The target is a phage tail protein from Hyphomicrobiales.

Target sequence: MQVTIPSAIVRVEQEDVTLELICFWHLMKVLKDRDSAARVTGYVEATAIANAHLVPTILLPFGATVILPEFEVVSSGPQTRRLWD

Starting minibinder: SFREKLEIMAKPVYEIYKATRKFNERFGLSEDEIRRLMLAAFKRAYSLLVKRFGDSEEIREIGEIGMKLNQIYFNVLLALQ

Co-folded model of the target and the binder:
């Protein structure tokens, strides 16, 4: 099954936030399933590419604008990398 | 120096722990979610280190130490739950 993650623009409104956490929260809101959100691969990488202008630090700057790109998620219909034999 | 580069790696590893802990306190995370989020952030931190200093045996050794430190913080976070 294939799901499209919609694009969005969000502002970092809290201290001590990583890109991974923002991506996870966005995926949670879209997929409405924590296991599915946690298992998505590639989205953090795509988001990092879309926000290459952000200083390459592990914590996002407070007040930064993060572009969350549109992304195609292939769920466990075909085997994920984790389940690949 | 090796020590200076190690400290440069250690800083983001601590930041990953702190950010994940704060998120966990606010929203609650499972062990699997914590593990995945911290590992993903560590991989990105290591790629930034490689981008800055190049891929060498020294940097790979620092990355291995950083991963061990990330695992220690992961275990600390689980112990706090």
């Amino acid at each position: 099954m294939q799901v499209t993650i919609p694009s969005a623009i969000v502002r970092v409104e809290q201290e001590d936030v990583t890109l991974e956490l923002i991506c996870f929260w966005h995926l949670m809101k879209v997929l409405k399933d924590r296991d599915s959100a946690a298992r998505v691969t590639g989205y953090v990488e795509a988001t990092a590419i879309a926000n290459a202008h952000l200083v390459p630090t592990i914590l996002l700057p407070f007040g930064a604008t993060v572009i969350l790109p549109e992304f195609e998620v292939v769920s466990s219909g075909p085997q994920t990398r984790r389940l690949w034999d | 120096s090796f020590r200076e580069k190690l400290e440069i790696m250690a800083k983001p590893v601590y930041e990953i722990y702190k950010a994940t802990r704060k998120f966990n306190e606010r929203f609650g995370l499972s062990e699997d979610e914590i593990r995945r989020l911290m590992l993903a952030a560590f991989k990105r931190a290591y790629s930034l280190l490689v981008k800055r200093f190049g891929d060498s045996e020294e940097i790979r050794e620092i990355g291995e130490i950083g991963m061990k430190l990330n695992q220690i913080y992961f275990n600390v976070l689980l112990a706090l739950q």

All structures and binding outcomes here are computational predictions, not measurements.

## Round 1: S30 and A40

In this binder, S30->E with A40->Y sharply reduces predicted binding relative to the baseline, the best design so far and here the starting one. The binder's loop residue S30 only grazes target R34, and A40 on helix 2 grazes target E20. The variant cannot be placed reliably, so contacts cannot tell us which swap is responsible.

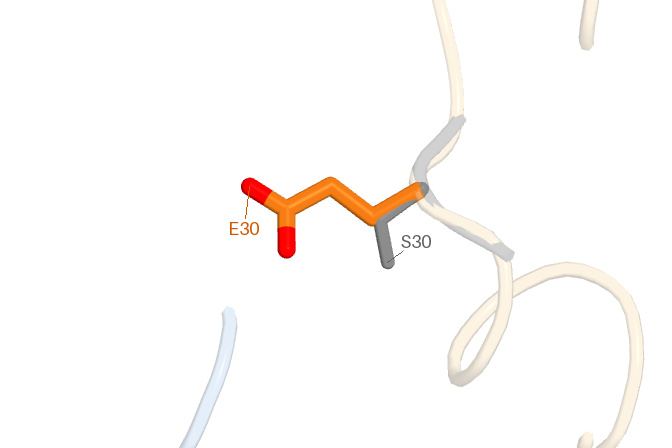
S30->E is overlaid on the earlier pose with no target residue near enough to draw; close-ups show old side chains gray, new ones orange and target residues blue. Each close-up shows one of several predicted models, with close polar atoms joined by dashes; the discussion ignores those that don't recur across predictions.

## Round 2: R36 and A41

The R36->E, A41->N variant is predicted to bind far less tightly than the baseline. On helix 2, R36 lies against target A38, near the like charge of target R39, and A41 rests against target E20. Reversing the charge looks reasonable, but no dependable pose emerges. Asparagine may simply be too large for alanine's place.

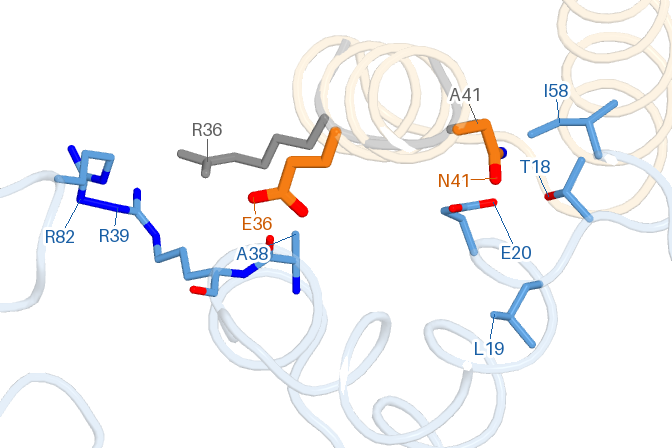
R36->E and A41->N are overlaid on the earlier pose, near target E20, A38 and R39.

## Round 3: R26 and A41

Against the target, the R26->Q, A41->R form performs far worse than the baseline in the prediction. R26 on helix 1 hydrogen-bonds to target Q14, which a shorter glutamine might not reach. Arginine at 41 could in principle pair with target E20, but needs much more room. The binding mode becomes uncertain.

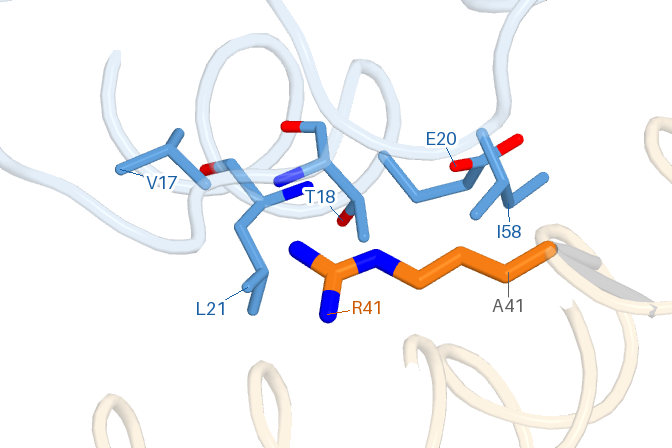
A41->R is overlaid on the earlier pose, near target T18, E20 and L21.

## Round 4: F23 and R36

Swapping F23->I and R36->F greatly weakens predicted binding. F23 on helix 1 covers the target's hydrophobic L21, F24 and W25, and isoleucine offers less surface for that job. With no trustworthy pose, I cannot separate that from the effect of a rigid ring beside target A38.

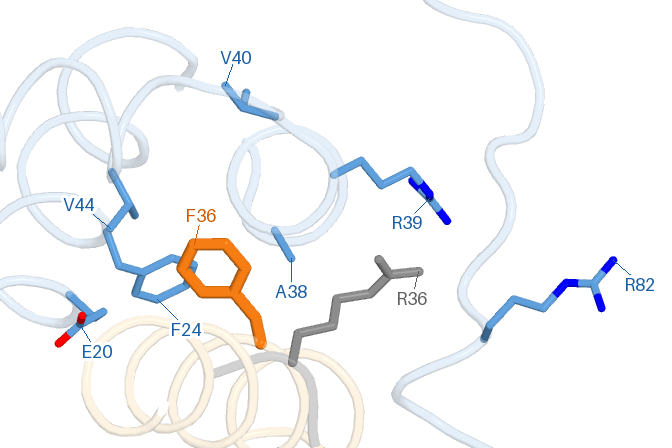
R36->F is shown with target F24, A38 and R39.

## Round 5: K18, L29 and A41

The variant with K18->M, L29->F and A41->Y is expected to bind much less tightly than the baseline. Methionine cannot keep the salt bridge from K18 on helix 1 to target D16, while loop residue L29 only brushes target F24 and R34. The pose is unresolved. Every enlargement of A41 has fared badly, suggesting little room by target E20, though each came with other swaps.

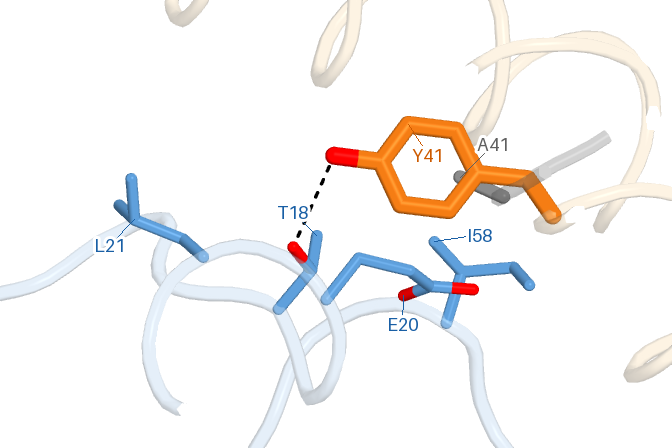
A41->Y is shown with target T18, E20 and L21.

## Round 6: A19, F23 and E33

The A19->V, F23->L, E33->G form falls far below the baseline in modelled binding. A19 on helix 1 lightly touches target D16, T18, L21 and L59, and F23 again loses its ring. E33 on helix 2 lies against target F24 and forms a salt bridge with target R34; glycine can do neither and tends to loosen helices. No convincing complex remains.

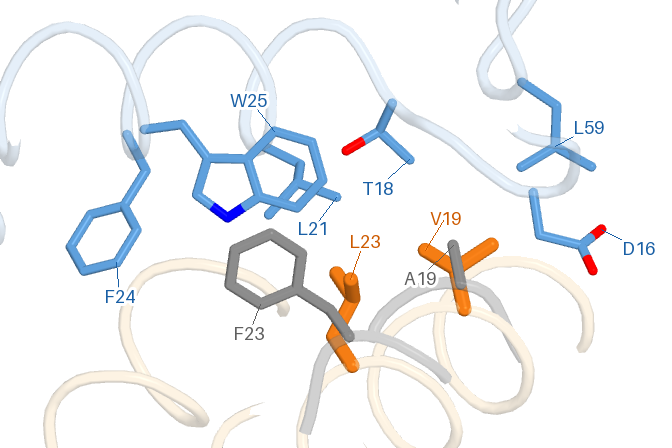
A19->V and F23->L are shown with target D16, L21, F24 and W25.

## Round 7: F27, E33 and L48

Together, F27->M, E33->Y and L48->R cut predicted binding severely. The swaps remove the helix 1 ring against target W25, neutralize the partner of target R34, and put a charge where helix 2 meets target P56. Any could matter, and the variant has no reliable placement to inspect.

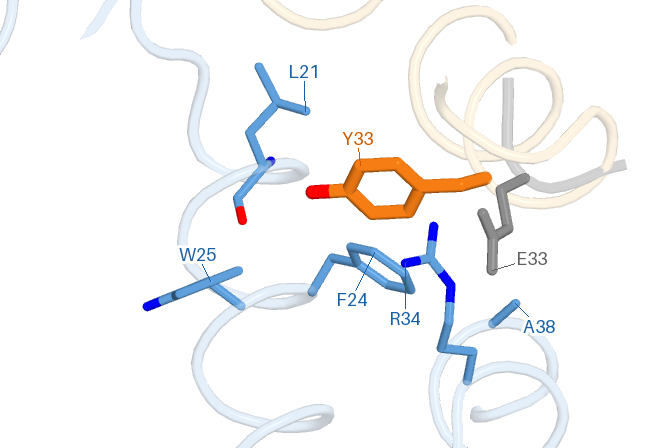
E33->Y is overlaid on the earlier pose, near target F24 and R34.

## Round 8: E33 and A45

With E33->F and A45->G, the binder is predicted to hold the target far less tightly. Phenylalanine might suit target F24 but cannot form the salt bridge with target R34. Glycine removes the helix 2 methyl group resting on target I58. The pose is again uncertain, and the baseline remains the starting design.

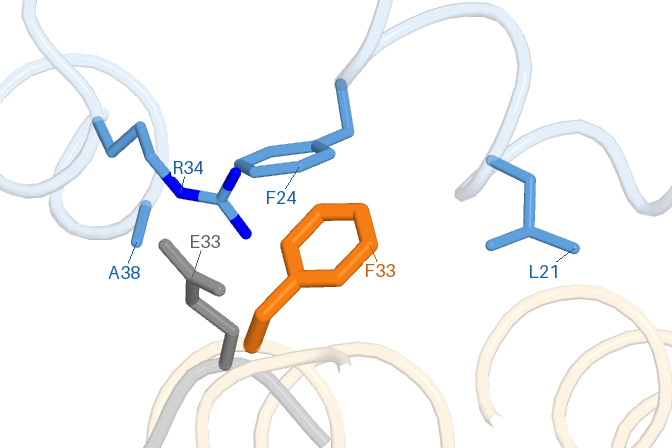
E33->F is overlaid on the earlier pose, near target F24, R34 and A38.

## Round 9: R36 and Q71

The R36->M, Q71->K form performs better than the baseline in the prediction. M36 keeps the contact with target A38, adds target F24 and W84, and puts no positive charge near target R39. Binder F23 meanwhile loses touch with target F24. A flexible, nonpolar chain plausibly suits this patch, and position 71 on helix 3 makes no steady contact before or after, but the swaps are not tested apart. Both carry forward.

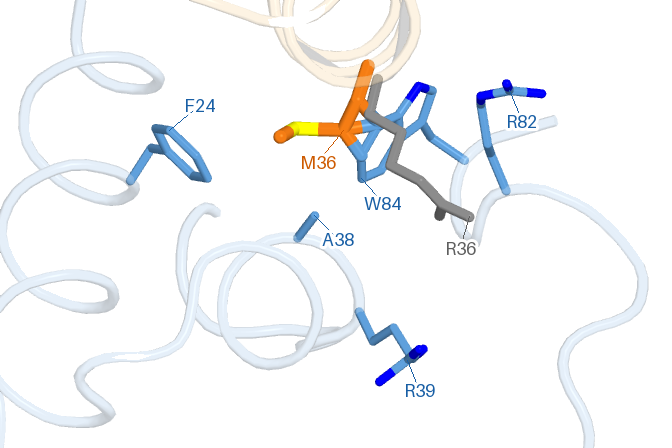
R36->M is shown with target F24, A38, R39 and W84.

## Round 10: R35 and L39

In this binder, R35->A with L39->E boosts predicted binding. Both sit on helix 2, facing the target's C-terminal tail. R35 is close to the like charge of target R82, whereas A35 nestles against target R82 and W84. L39 touches target W84 and D85; E39 lies along target R82, L83 and W84 and hydrogen-bonds to target Q79 and the L83 backbone.

Binder E31 also gains a salt bridge with target R82, though M36 loses target W84. I infer that a less positive surface accommodates the tail better. Both swaps join the baseline.

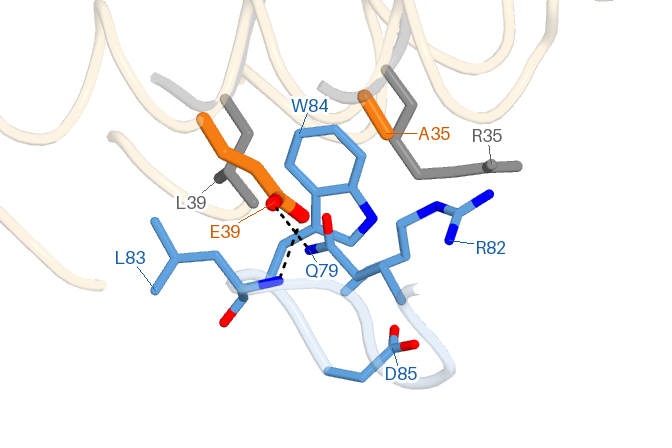
L39->E and R35->A are shown with target Q79, R82, L83 and W84.

## Round 11: M36 and N70

The M36->R, N70->L variant is predicted to bind about as tightly as the baseline. Arginine gives up target F24 and is again near target R39, but hydrogen-bonds to target S76. On helix 3, L70 sits against target W84, which N70 only skims. Gains may offset losses, so methionine is not clearly essential. Neither swap is kept.

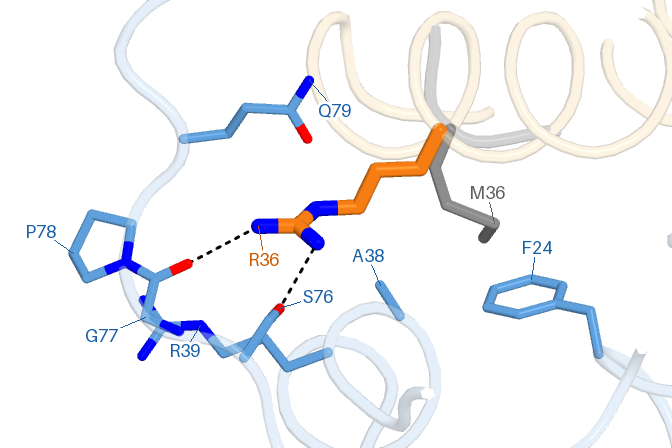
M36->R is shown with target F24, A38, R39 and S76.

## Round 12: E33, A35 and A40

The E33->Q, A35->S, A40->I form does far worse than the baseline in the computed complex. Q33 still touches target F24, but trades the salt bridge with target R34 for a hydrogen bond to target D35. S35 loses alanine's contacts with target R82 and W84.

I40 gains contact with target E20 and V44, binder F27 adds a backbone hydrogen bond to target R34, and binder R44 reaches target L19, evidently without compensating. Every replacement of E33 has removed its charge and fared badly, which points to the salt bridge without isolating it.

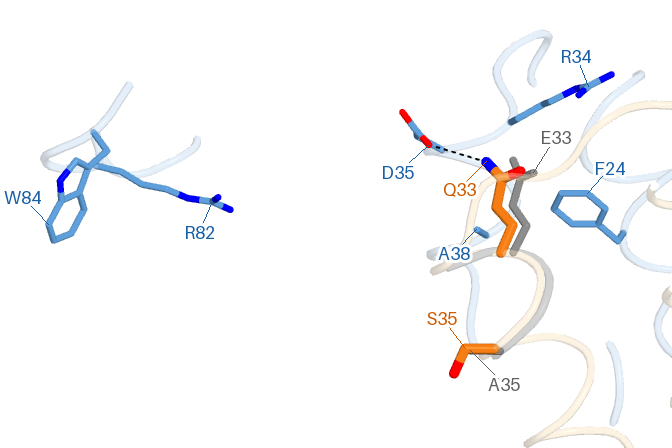
E33->Q and A35->S are shown with target R34, D35, R82 and W84.

## Round 13: E39 and K71

Swapping E39->R and K71->Q strongly reduces predicted binding. In the current baseline, K71 does reach the tail, touching target W84 and forming a salt bridge with target D85. Neither R39 nor Q71 in the binder makes steady contact. Binder E31 and A35 also lose target R82, while A19 picks up target V17. Repulsion from target R82 may contribute to the tail letting go.

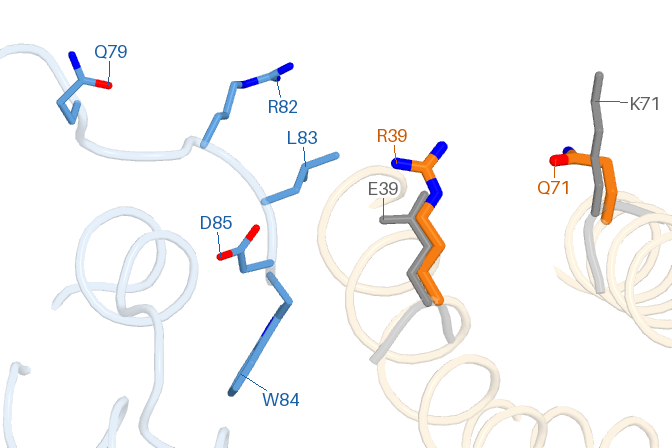
E39->R and K71->Q are shown with target Q79, R82, W84 and D85.

## Round 14: E39 and K71

The E39->V, K71->Q variant is also expected to bind far less tightly than the baseline. Valine touches only target L83 and cannot make glutamate's hydrogen bonds. Q71 keeps target W84 but not the D85 salt bridge, and binder D32 loses a salt bridge with target R82. Added positive charge is therefore unnecessary for a large drop, although K71->Q, shared with the previous round, could account for much of both.

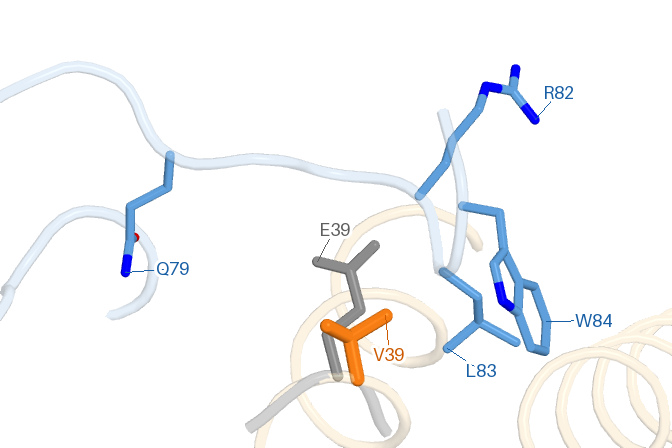
E39->V is shown with target Q79, R82, L83 and W84.

## Round 15: E7, P12 and L48

Against the target, the E7->A, P12->L, L48->I form outperforms the baseline in the prediction. Position 7 on helix 1 makes no steady contact either way. L12 keeps proline's contact with target I58 and may make that helix more regular. I48 retains target P56 and exchanges target V55 for I58, which binder E15 now touches too. Closer hydrophobic packing around target I58 is a plausible explanation, with credit undivided. All three swaps carry forward.

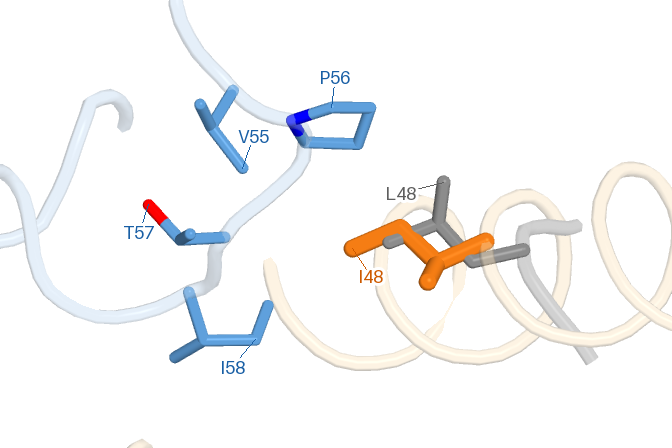
L48->I is shown with target V55, P56 and I58.

## Round 16: L12 and L37

Here L12->E with L37->I greatly reduces predicted binding. E12 still meets target I58, but brings a charge to a hydrophobic neighbor. On helix 2, I37 keeps target L21 and F24 but loses leucine's contact with target E20, perhaps because it branches closer to the backbone. Binder A19 and E33 gain contact with target D16 and R34, respectively. These modest shifts do not fully explain so large a drop.

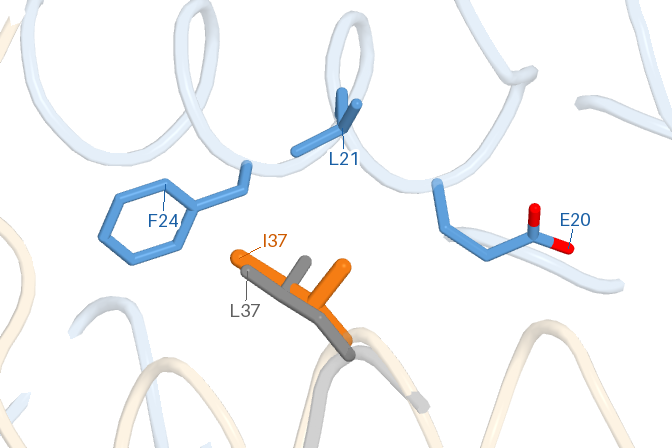
L37->I is shown with target E20, L21 and F24.

## Round 17: K22 and F27

The K22->L, F27->I variant is predicted to bind about as tightly as the baseline. On helix 1, L22 stays against target D16 without lysine's salt bridge, and I27 still meets target W25. Neither that charge nor that ring seems indispensable, perhaps because binder K18 also pairs with target D16. The baseline is unchanged.

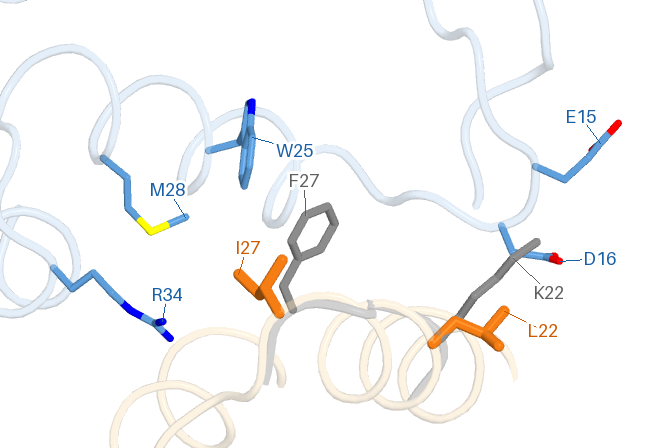
F27->I and K22->L are shown with target D16 and W25.

## Round 18: E39 and K43

The E39->L, K43->Y form performs far worse than the baseline in the model. Neither helix 2 position has a steady target contact in this baseline, and the variant cannot be placed with confidence. Leucine was also compatible with the starting complex, so contacts do not explain the result. Neither swap is kept.

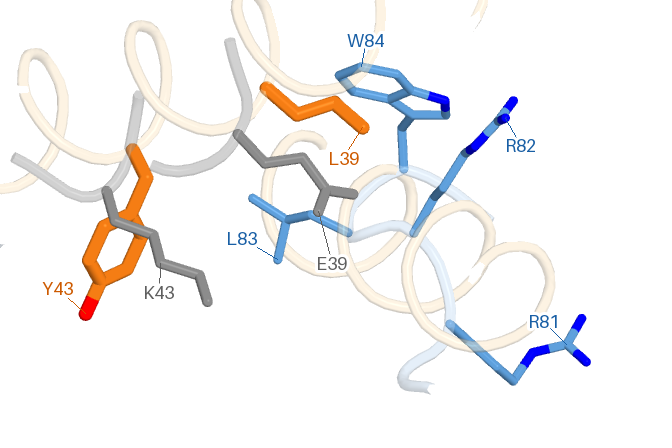
K43->Y and E39->L are overlaid on the earlier pose, near target R81, R82, L83 and W84.

## The final design

The best design comes from round 15 and carries E7->A, P12->L, R35->A, R36->M, L39->E, L48->I and Q71->K. It is predicted to bind far better than the start, with a confidently modelled interface.

Final sequence: SFREKLAIMAKLVYEIYKATRKFNERFGLSEDEIAMLMEAAFKRAYSILVKRFGDSEEIREIGEIGMKLNKIYFNVLLALQ

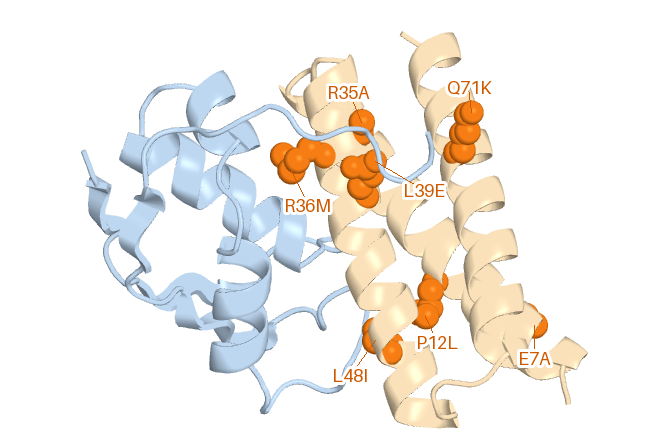
The final complex shows the target pale blue, the binder pale orange and the changed side chains as orange spheres.

## What this target wants

The predictions favor hydrophobic cover on two patches, though no swap was tested alone. Binder F23, F27, M36 and L37 cover target L21, F24, W25 and A38, with some latitude at 27 and 36. Binder L12, A45 and I48, helped by E15, gather around target P56, I58 and L59.

Around these, they favor complementary polar partners: binder E33 for target R34, K18 and the more dispensable K22 for target D16, and R26 for target Q14. Binder R44, never varied, pairs with target E20 and hydrogen-bonds to the T57 backbone, while the backbone of binder G28 bonds to target R34. Binder A35, E39 and K71 are also favored, although their tail contacts do not persist in the final model.

The changes to avoid, on these predictions, are enlarging binder A41, neutralizing E33, replacing F23 or L37, putting glycine in helix 2, and adding charge at 12 or 48.